# A minibinder against a helical face of an EspA/EspE-like protein

Let's begin with a glycine. It sat in a helix of our target among valines and isoleucines, and having no side chain, it left a low spot in a greasy surface. The target was an ESX-1 secretion-associated protein with an EspA/EspE-like domain, from Mycobacteriaceae, and its partner was a helical minibinder of 74 residues.

Here is the target: MVTWSHARSTLGDGTPQDGAAFDRSDHLRQAQSRVESAAPGARWTGTTADSYAEANSKQGWTLRRMAELDQRLGTEIDRSAAAVAAGRRNLDEVKQWVHDAASAVPPGVDREQTLIPIVRKGIGDVADVVQQTNGDLSAIGARIRTIGNEYRGLGDEPDVSTAVQL

And here is the starting binder: MSERERRRRRRRERIERVVEALLDELRRNPRRLQPVLEFLVVVGGVSEDDFDSVESIDEFADLIFRGLERALGA

This is the structural model for those sequences.
Amino acid sequence: MVTWSHARSTLGDGTPQDGAAFDRSDHLRQAQSRVESAAPGARWTGTTADSYAEANSKQGWTLRRMAELDQRLGTEIDRSAAAVAAGRRNLDEVKQWVHDAASAVPPGVDREQTLIPIVRKGIGDVADVVQQTNGDLSAIGARIRTIGNEYRGLGDEPDVSTAVQL
Amino acid sequence: MSERERRRRRRRERIERVVEALLDELRRNPRRLQPVLEFLVVVGGVSEDDFDSVESIDEFADLIFRGLERALGA
Repeated sequence: MVTWSHARSTLGDGTPQDGAAFDRSDHLRQAQSRVESAAPGARWTGTTADSYAEANSKQGWTLRRMAELDQRLGTEIDRSAAAVAAGRRNLDEVKQWVHDAASAVPPGVDREQTLIPIVRKGIGDVADVVQQTNGDLSAIGARIRTIGNEYRGLGDEPDVSTAVQL
Repeated sequence: MSERERRRRRRRERIERVVEALLDELRRNPRRLQPVLEFLVVVGGVSEDDFDSVESIDEFADLIFRGLERALGA
């Protein structure tokens, strides 16, 4: 189950491979500030004013927490893009090495006795790069799932709307 | 038969022997299948769709042959 696509979906229509394009935290912080600035003033007294102030503070806390989660998510998206790019470069290096090693085998020599070890090493090297890249992406995915769980905890709050402007 | 045709035949036969060596390894250690497939995709330029359509050992051997041919610059 790939949480990568889900994370992109929840961030909206920015550049999904670049966490800077998902810098929603500034918008959420601005929304948080507007909410906190609208808090009831001294003319609101009694239980009704206390209820509004409490609800407004809770909304502010929740928006600030969502901004923090968005920043963490953007970092993991950047890490994912970097891991994919590094994996691709490492695979290109293995491909080039296999080609160069095979090309260096002298003509007229029994090529299959020399080519078999080259192919075996290439197979092993590709497997190592894929395993490293998948391990990196799996660790990122686990952190994104943790972030998603923290979002869901905030989504259970009755005063926080999914319609918060971004 | 021309000298050019004999060189092509000898090259083909060498690649076929490498294919046979890989198939023998896979029979002895089936866990090596995934690394071999990854190699053929990455280095040999074989598409993952080609593997999905394989229905026989002969078709699989053909895919390995084509992948090795590209990977080794033949």

All the structures and binding outcomes here were computed, so experiments might tell a different story.

Our glycine was G122, and the binder's F39, on helix 2, lay against it and against the target's V98, V119 and I123. Binder helix 1 covered the target's I116 and formed salt bridges, from R17 to the target's E112 and from E25 to its R120. Binder helix 4 brought L68 and L72 up to the target's V119. A script chose the mutations, and each trial was built on and compared with the best design so far, which I'll call the current lead.

## Around the hydrophobic patch

Trial 1, A71→Y in binder helix 4, was a large loss for predicted binding. The alanine had only grazed the target's V98 and H99, whereas the tyrosine rested against its K95. So a new contact came with a much poorer design. Perhaps a ring was too bulky for a place where the helices approached closely, but the contacts alone did not explain the loss.

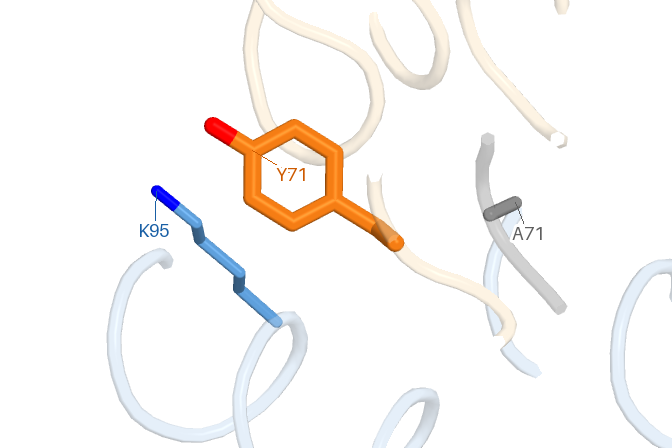
A71→Y beside the target's K95, with the old side chain in gray, the new one in orange and target residues in blue. Throughout, dashed lines are the polar contacts of just the one model drawn; a bond that most other predictions lack is treated as absent in the text.

Carrying R32→F and P35→G in trial 2, the binder was predicted to bind worse than the current lead. Both sat in helix 2. The arginine had brushed the target's I123, and the phenylalanine found no lasting partner. The proline had rested on the target's A127, while the glycine only skimmed I123, and the binder shifted on the target. Glycine offers less surface and more flexibility, which may have loosened this end of the helix, though either mutation could have contributed.

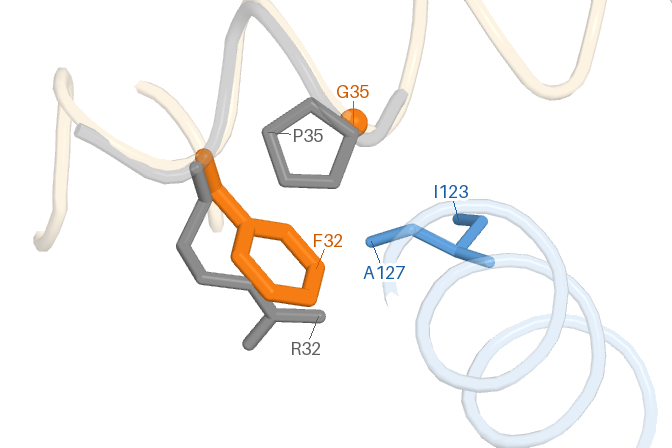
R32→F and P35→G with the target's I123 and A127.

Introduced together in trial 3, E25→K in helix 1 and L68→E in helix 4 severely compromised the predicted affinity. The variant could not be placed reliably, so we have only the old contacts to reason from. E25 had paired with the target's R120, which a lysine would tend to repel. L68 had covered the target's V119, where a glutamate would bring charge into an oily environment. Either could have been costly, and the starting design remained the lead.

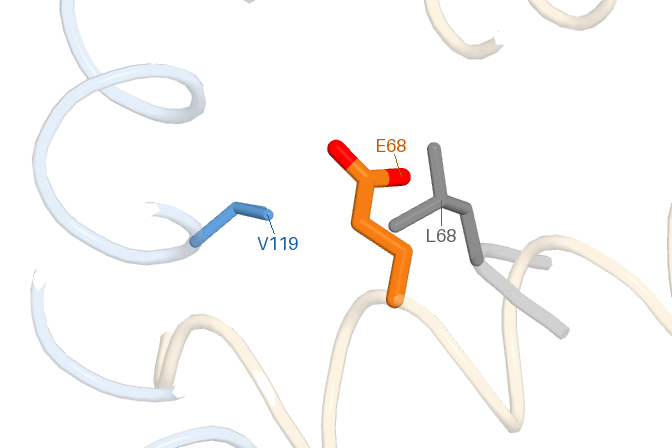
L68→E near the target's V119, with the variant laid onto the earlier design's pose.

## The binder's C-terminal end

In trial 4, A74→E made the binder bind the target better, by prediction. The alanine, in the loop ending the chain, had no stable contact, while the glutamate formed a salt bridge with the target's R111. That arginine also lay close to the binder's R14, so an acid plausibly suited this positively charged corner. The mutation was carried forward in the new lead.

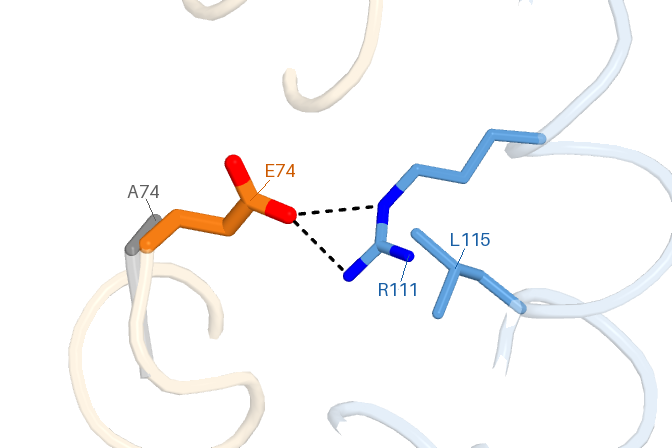
A74→E with the target's R111 and L115.

Trial 5, L72→P, was computed to be strongly unfavorable. From helix 4, the leucine had reached across the target's A102, L115 and V119, and with proline no trustworthy arrangement of the complex emerged. Proline lacks both leucine's reach and the backbone hydrogen that a helix uses for bonding, so it probably removed packing and disturbed the end of the helix as well.

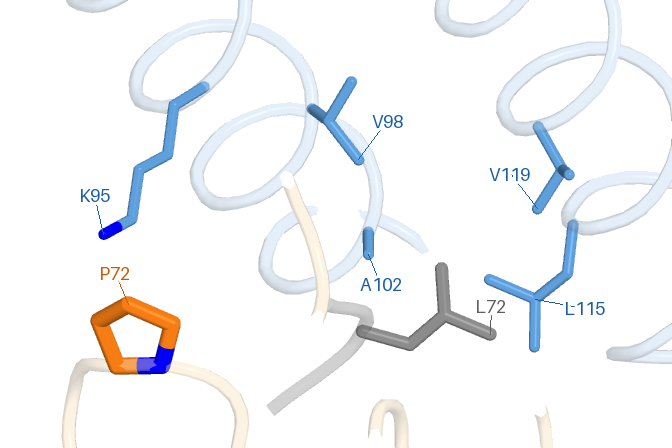
L72→P superimposed on the earlier design's pose, with the target's K95, V98, A102, L115 and V119.

## Helix 2 and its neighbours

Trial 6, E25→D with E38→K, was neutral for predicted binding. In helix 1, the shorter aspartate kept the salt bridge to the target's R120, though it no longer nestled against that side chain. In helix 2, the lysine kept the glutamate's contact with the target's V130 and added V126, while the binder's V42 lost its hold on V126. These small exchanges may have cancelled out, and neither mutation was kept.

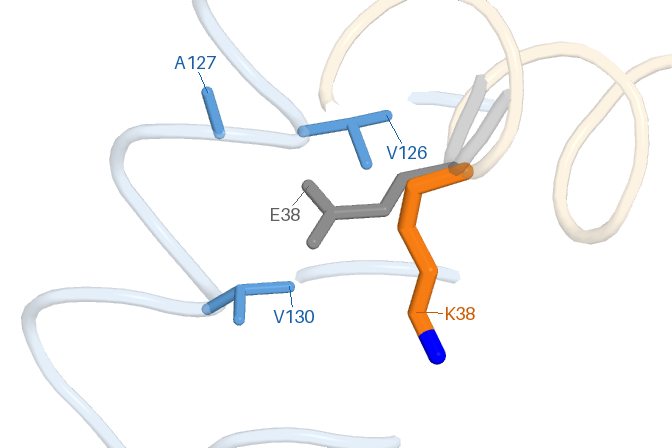
E38→K alongside the target's V126, A127 and V130.

With V36→I and F39→Y, the binder of trial 7 was expected to bind far worse than the current lead. V36 had leaned on the target's I123, and F39, you'll remember, had lain over the glycine among V98, V119 and I123. The variant had no dependable pose. The additions were only a methyl group's worth of bulk and a hydroxyl, which suggests a close fit here. I suspect the hydroxyl was hard to accommodate among nonpolar groups, but the two mutations were never separated.

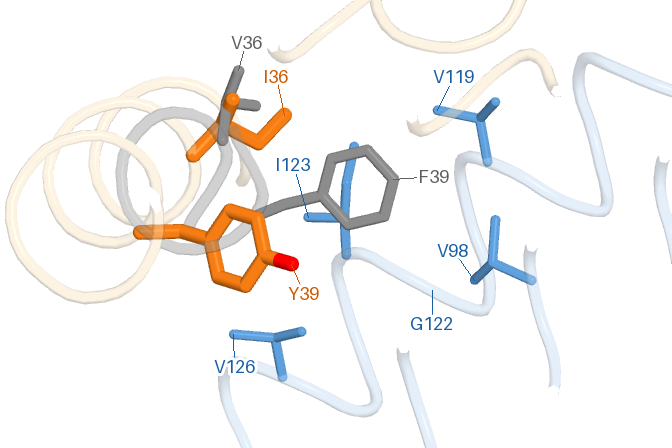
V36→I and F39→Y laid onto the earlier design's pose, with the target's V98, V119, G122, I123 and V126.

Introduced alone in trial 8, R32→L conserved the modelled affinity and was not retained. The arginine's faint touch on the target's I123 disappeared, and the leucine made no steady contact in its place. Apparently that touch mattered little. This turns suspicion toward P35→G in trial 2, although leucine cannot tell us exactly what phenylalanine did at position 32.

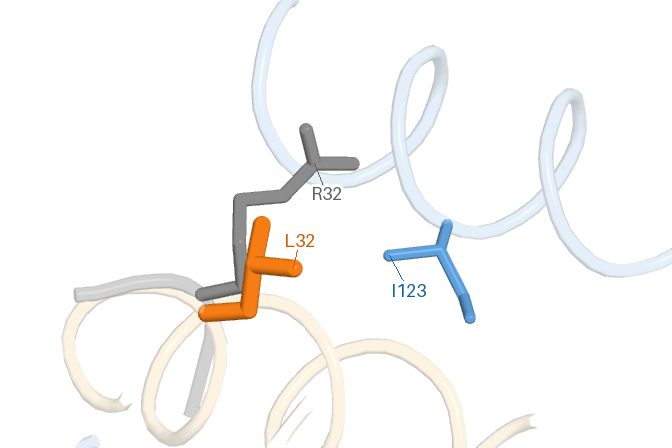
R32→L near the target's I123.

In trial 9, E38→Y and L72→M made the binder a much poorer predicted partner for the target. The tyrosine lay on the target's V130, as the glutamate had. The methionine kept the leucine's contacts with the target's A102 and L115 but lost V119, and elsewhere the binder's E25 stopped packing against R120. A flexible, unbranched methionine may have filled the space less well than leucine, but a cost from the bulky tyrosine could not be excluded.

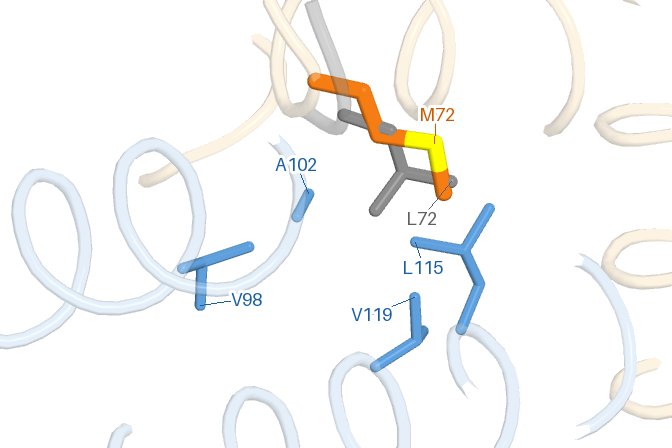
L72→M among the target's V98, A102, L115 and V119.

## Helix 1 and the surrounding charges

Trial 10 paired V18→I with E25→D, both in helix 1, and the prediction was favorable. The valine had touched the target's I116, and the isoleucine extended that contact to E112 and L115. The aspartate again held the salt bridge to the target's R120 while giving up the packing. Since E25→D had also appeared in a neutral pair, the isoleucine's wider reach is a tempting explanation, but it was never tested alone. Both mutations joined E74 in the new lead.

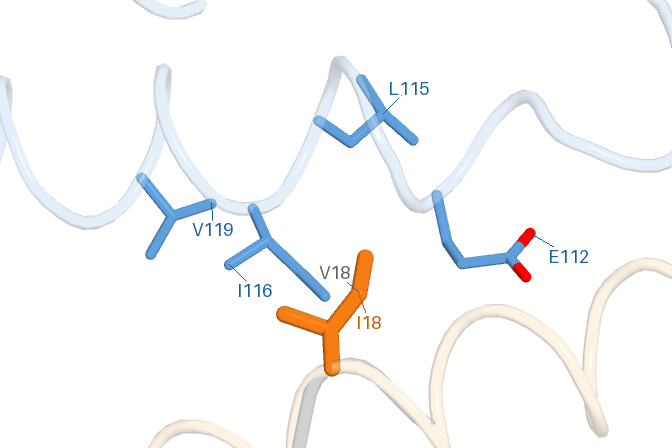
V18→I with the target's E112, L115, I116 and V119.

Trial 11, L22→W, was a heavy loss for computed binding. The leucine, about a turn along helix 1 from position 18, had fitted against the target's V119 and I123, and the tryptophan variant could not be positioned with confidence. Both side chains are hydrophobic, so the likely trouble was size, with a rigid double ring crowding the middle of the interface.

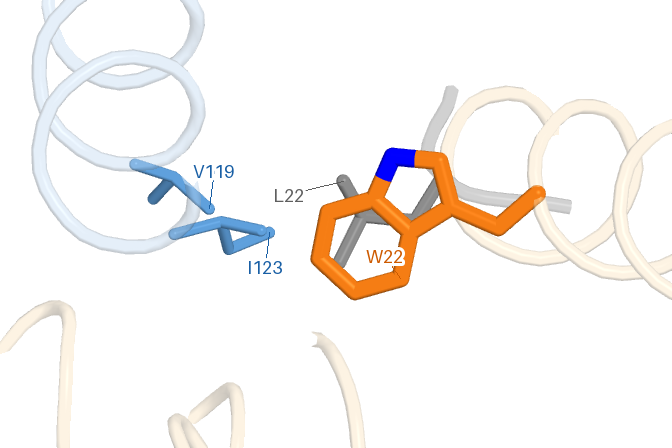
L22→W with the target's V119 and I123.

Carrying R66→E in trial 12, the binder was predicted to bind like the current lead. This helix 4 position had no persistent contact with the target as either arginine or glutamate. Compare that with position 74, where a new acid had found a partner. Here, presumably for want of one, even a full charge reversal made little difference, and the lead stayed as it was.

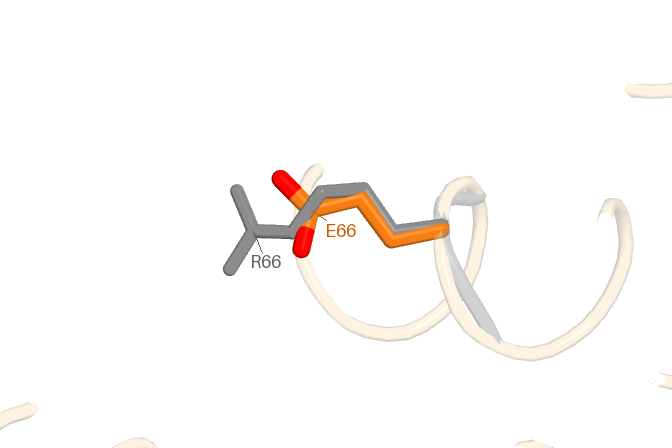
R66→E, with no target residue close enough to be drawn.

Introduced into helix 1 in trial 13, R14→E left the expected affinity about the same. The arginine had lain against the target's R111 and E112, despite sharing a charge with R111. The glutamate formed a salt bridge with R111 and packed against it and L115. But the binder's E74 lost its own bridge to R111, while I18 lost contact with the target's E112, and L72 with its L115. It looked as though one bridge had simply been traded for another, which is why it pays to inspect the whole interface. The mutation was not kept.

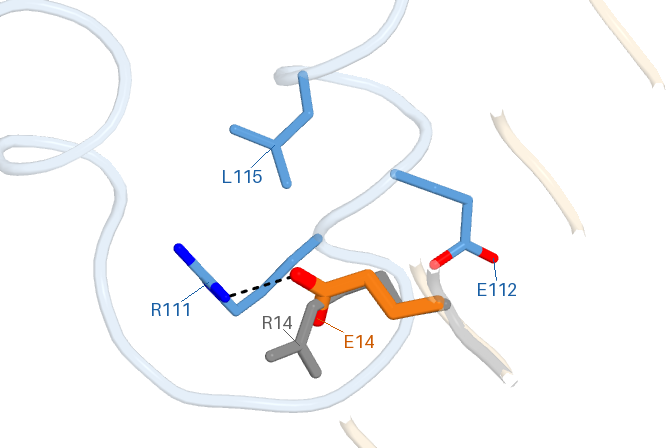
R14→E facing the target's R111, E112 and L115.

## The outer surface, the rim and the core

In trial 14, E48→V made the binder bind no differently, according to the prediction. Position 48 sat in helix 3, and neither glutamate nor valine engaged the target steadily. A hydrophobic side chain generally helps binding when it has something to bury itself against, and this one seemed to have nothing.

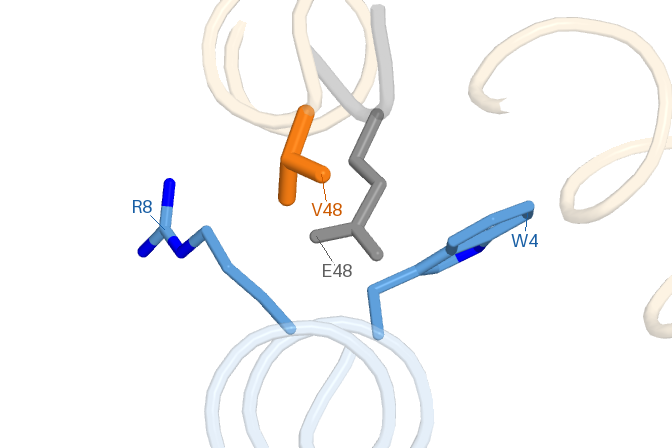
E48→V with the target's W4 and R8.

Trial 15, E38→D with S53→A, had no appreciable effect on modelled binding. At the rim, the glutamate had rested on the target's V130, whereas the shorter aspartate only brushed W4, V126 and V130. Position 53, in helix 3, had no regular partner before or after. The result suggested that the packing at position 38 was dispensable, and the lead was unchanged.

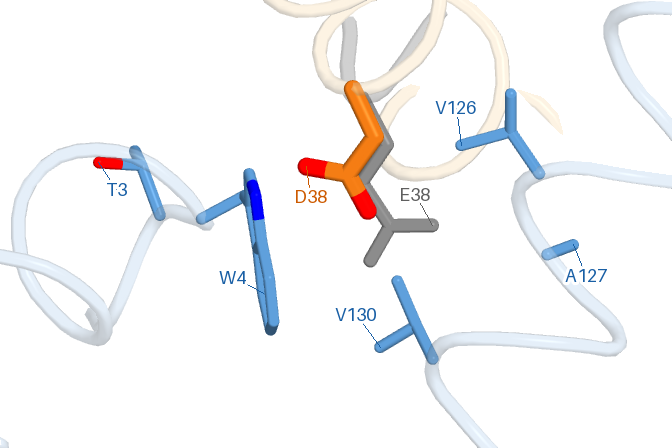
E38→D with the target's T3, W4, V126, A127 and V130.

Trial 16 combined E48→V with I57→R in helix 4, and the pair was neutral for predicted binding. Neither position held on to the target in either form. One mutation removed a charge and the other introduced one, but both apparently lay too far outside the interface to matter. Neither was carried forward.

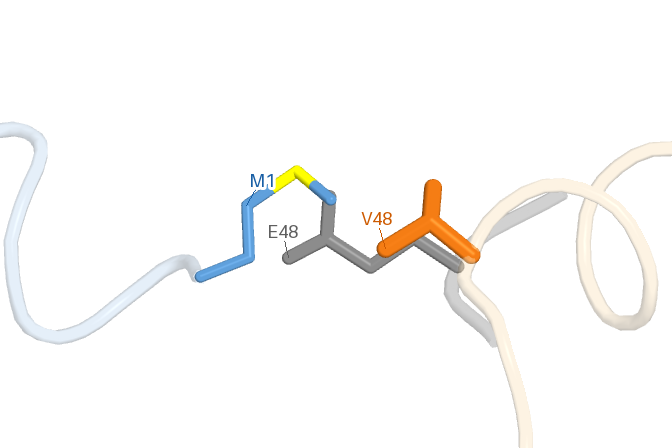
E48→V with the target's M1.

Bearing L22→I and E55→R in trial 17, the binder was expected to bind much like the current lead, which stayed in place. The isoleucine kept the leucine's contact with the target's V119 but let go of I123, and position 55, in a loop, had no steady contact either way. Set beside the tryptophan result, this suggested that position 22 could accept a change in branching more readily than a large increase in volume.

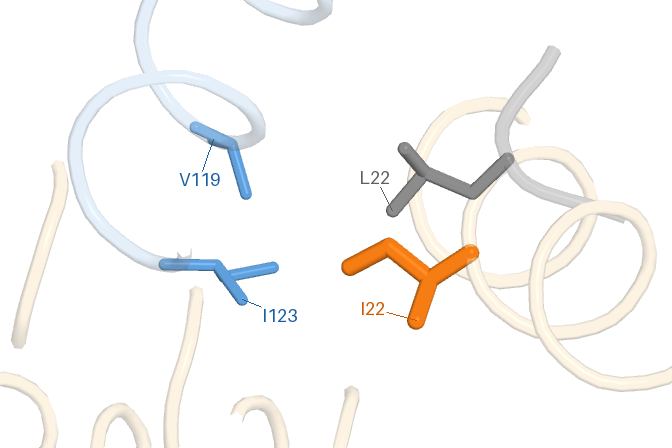
L22→I beside the target's V119 and I123.

Trial 18 tested E38→D by itself, with essentially no effect on computed binding. Once more, packing on the target's V130 gave way to glancing contact, here with V126 and V130. With no second mutation to mask a loss, this was better evidence that the glutamate's extra length contributed little. The mutation was not adopted.

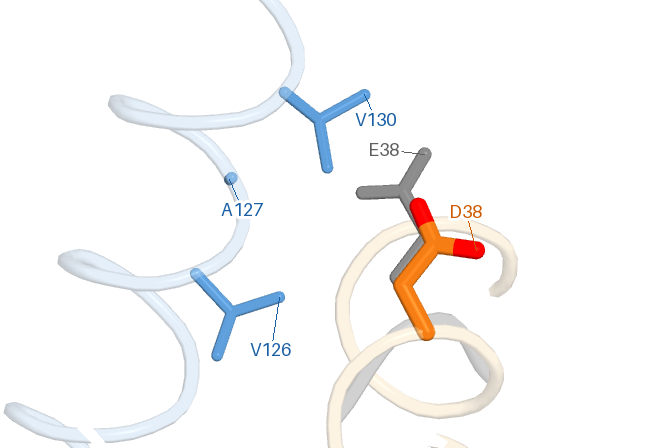
E38→D near the target's V126, A127 and V130.

## The interface as a whole

The best design overall was the lead from trial 10, carrying V18→I, E25→D and A74→E. It was predicted to bind far better than the starting design, and its interface was modelled with confidence.

Here is its sequence: MSERERRRRRRRERIERIVEALLDDLRRNPRRLQPVLEFLVVVGGVSEDDFDSVESIDEFADLIFRGLERALGE

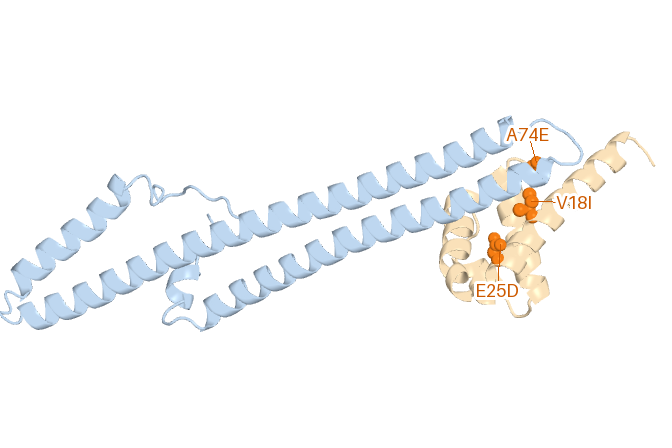
The whole final complex, with the target in pale blue, the binder in pale orange and the side chains that differ from the start as orange spheres.

So what did this target want from a binder? The predictions favored closely fitted hydrophobic side chains over the target's L115, I116, V119, G122 and I123. In the best design, that meant phenylalanine at binder position 39 over the glycine, valine at 36, isoleucine at 18, and leucines at 22, 68 and 72 converging on V119, with isoleucine also tolerated at 22. The binder's A21, P35, V42 and V43 extended the packing, although none was varied alone.

Around that core, the predictions favored complementary charges: an acid at binder position 74 for the target's R111, an acid of either length at 25 for its R120, and the unchanged R17 for its E112. Another acid near R111 brought no further gain, and neither did the changes away from the interface.

What the predictions argued against most directly was a large aromatic at binder position 22 or 71, or a proline at 72. From paired mutations, and so with less certain blame, they also warned against lysine at 25 with glutamate at 68, isoleucine at 36 with tyrosine at 39, tyrosine at 38 with methionine at 72, and phenylalanine at 32 with glycine at 35. The favored binder kept its core nonpolar and snug, and placed opposite charges within reach of the target's charged rim.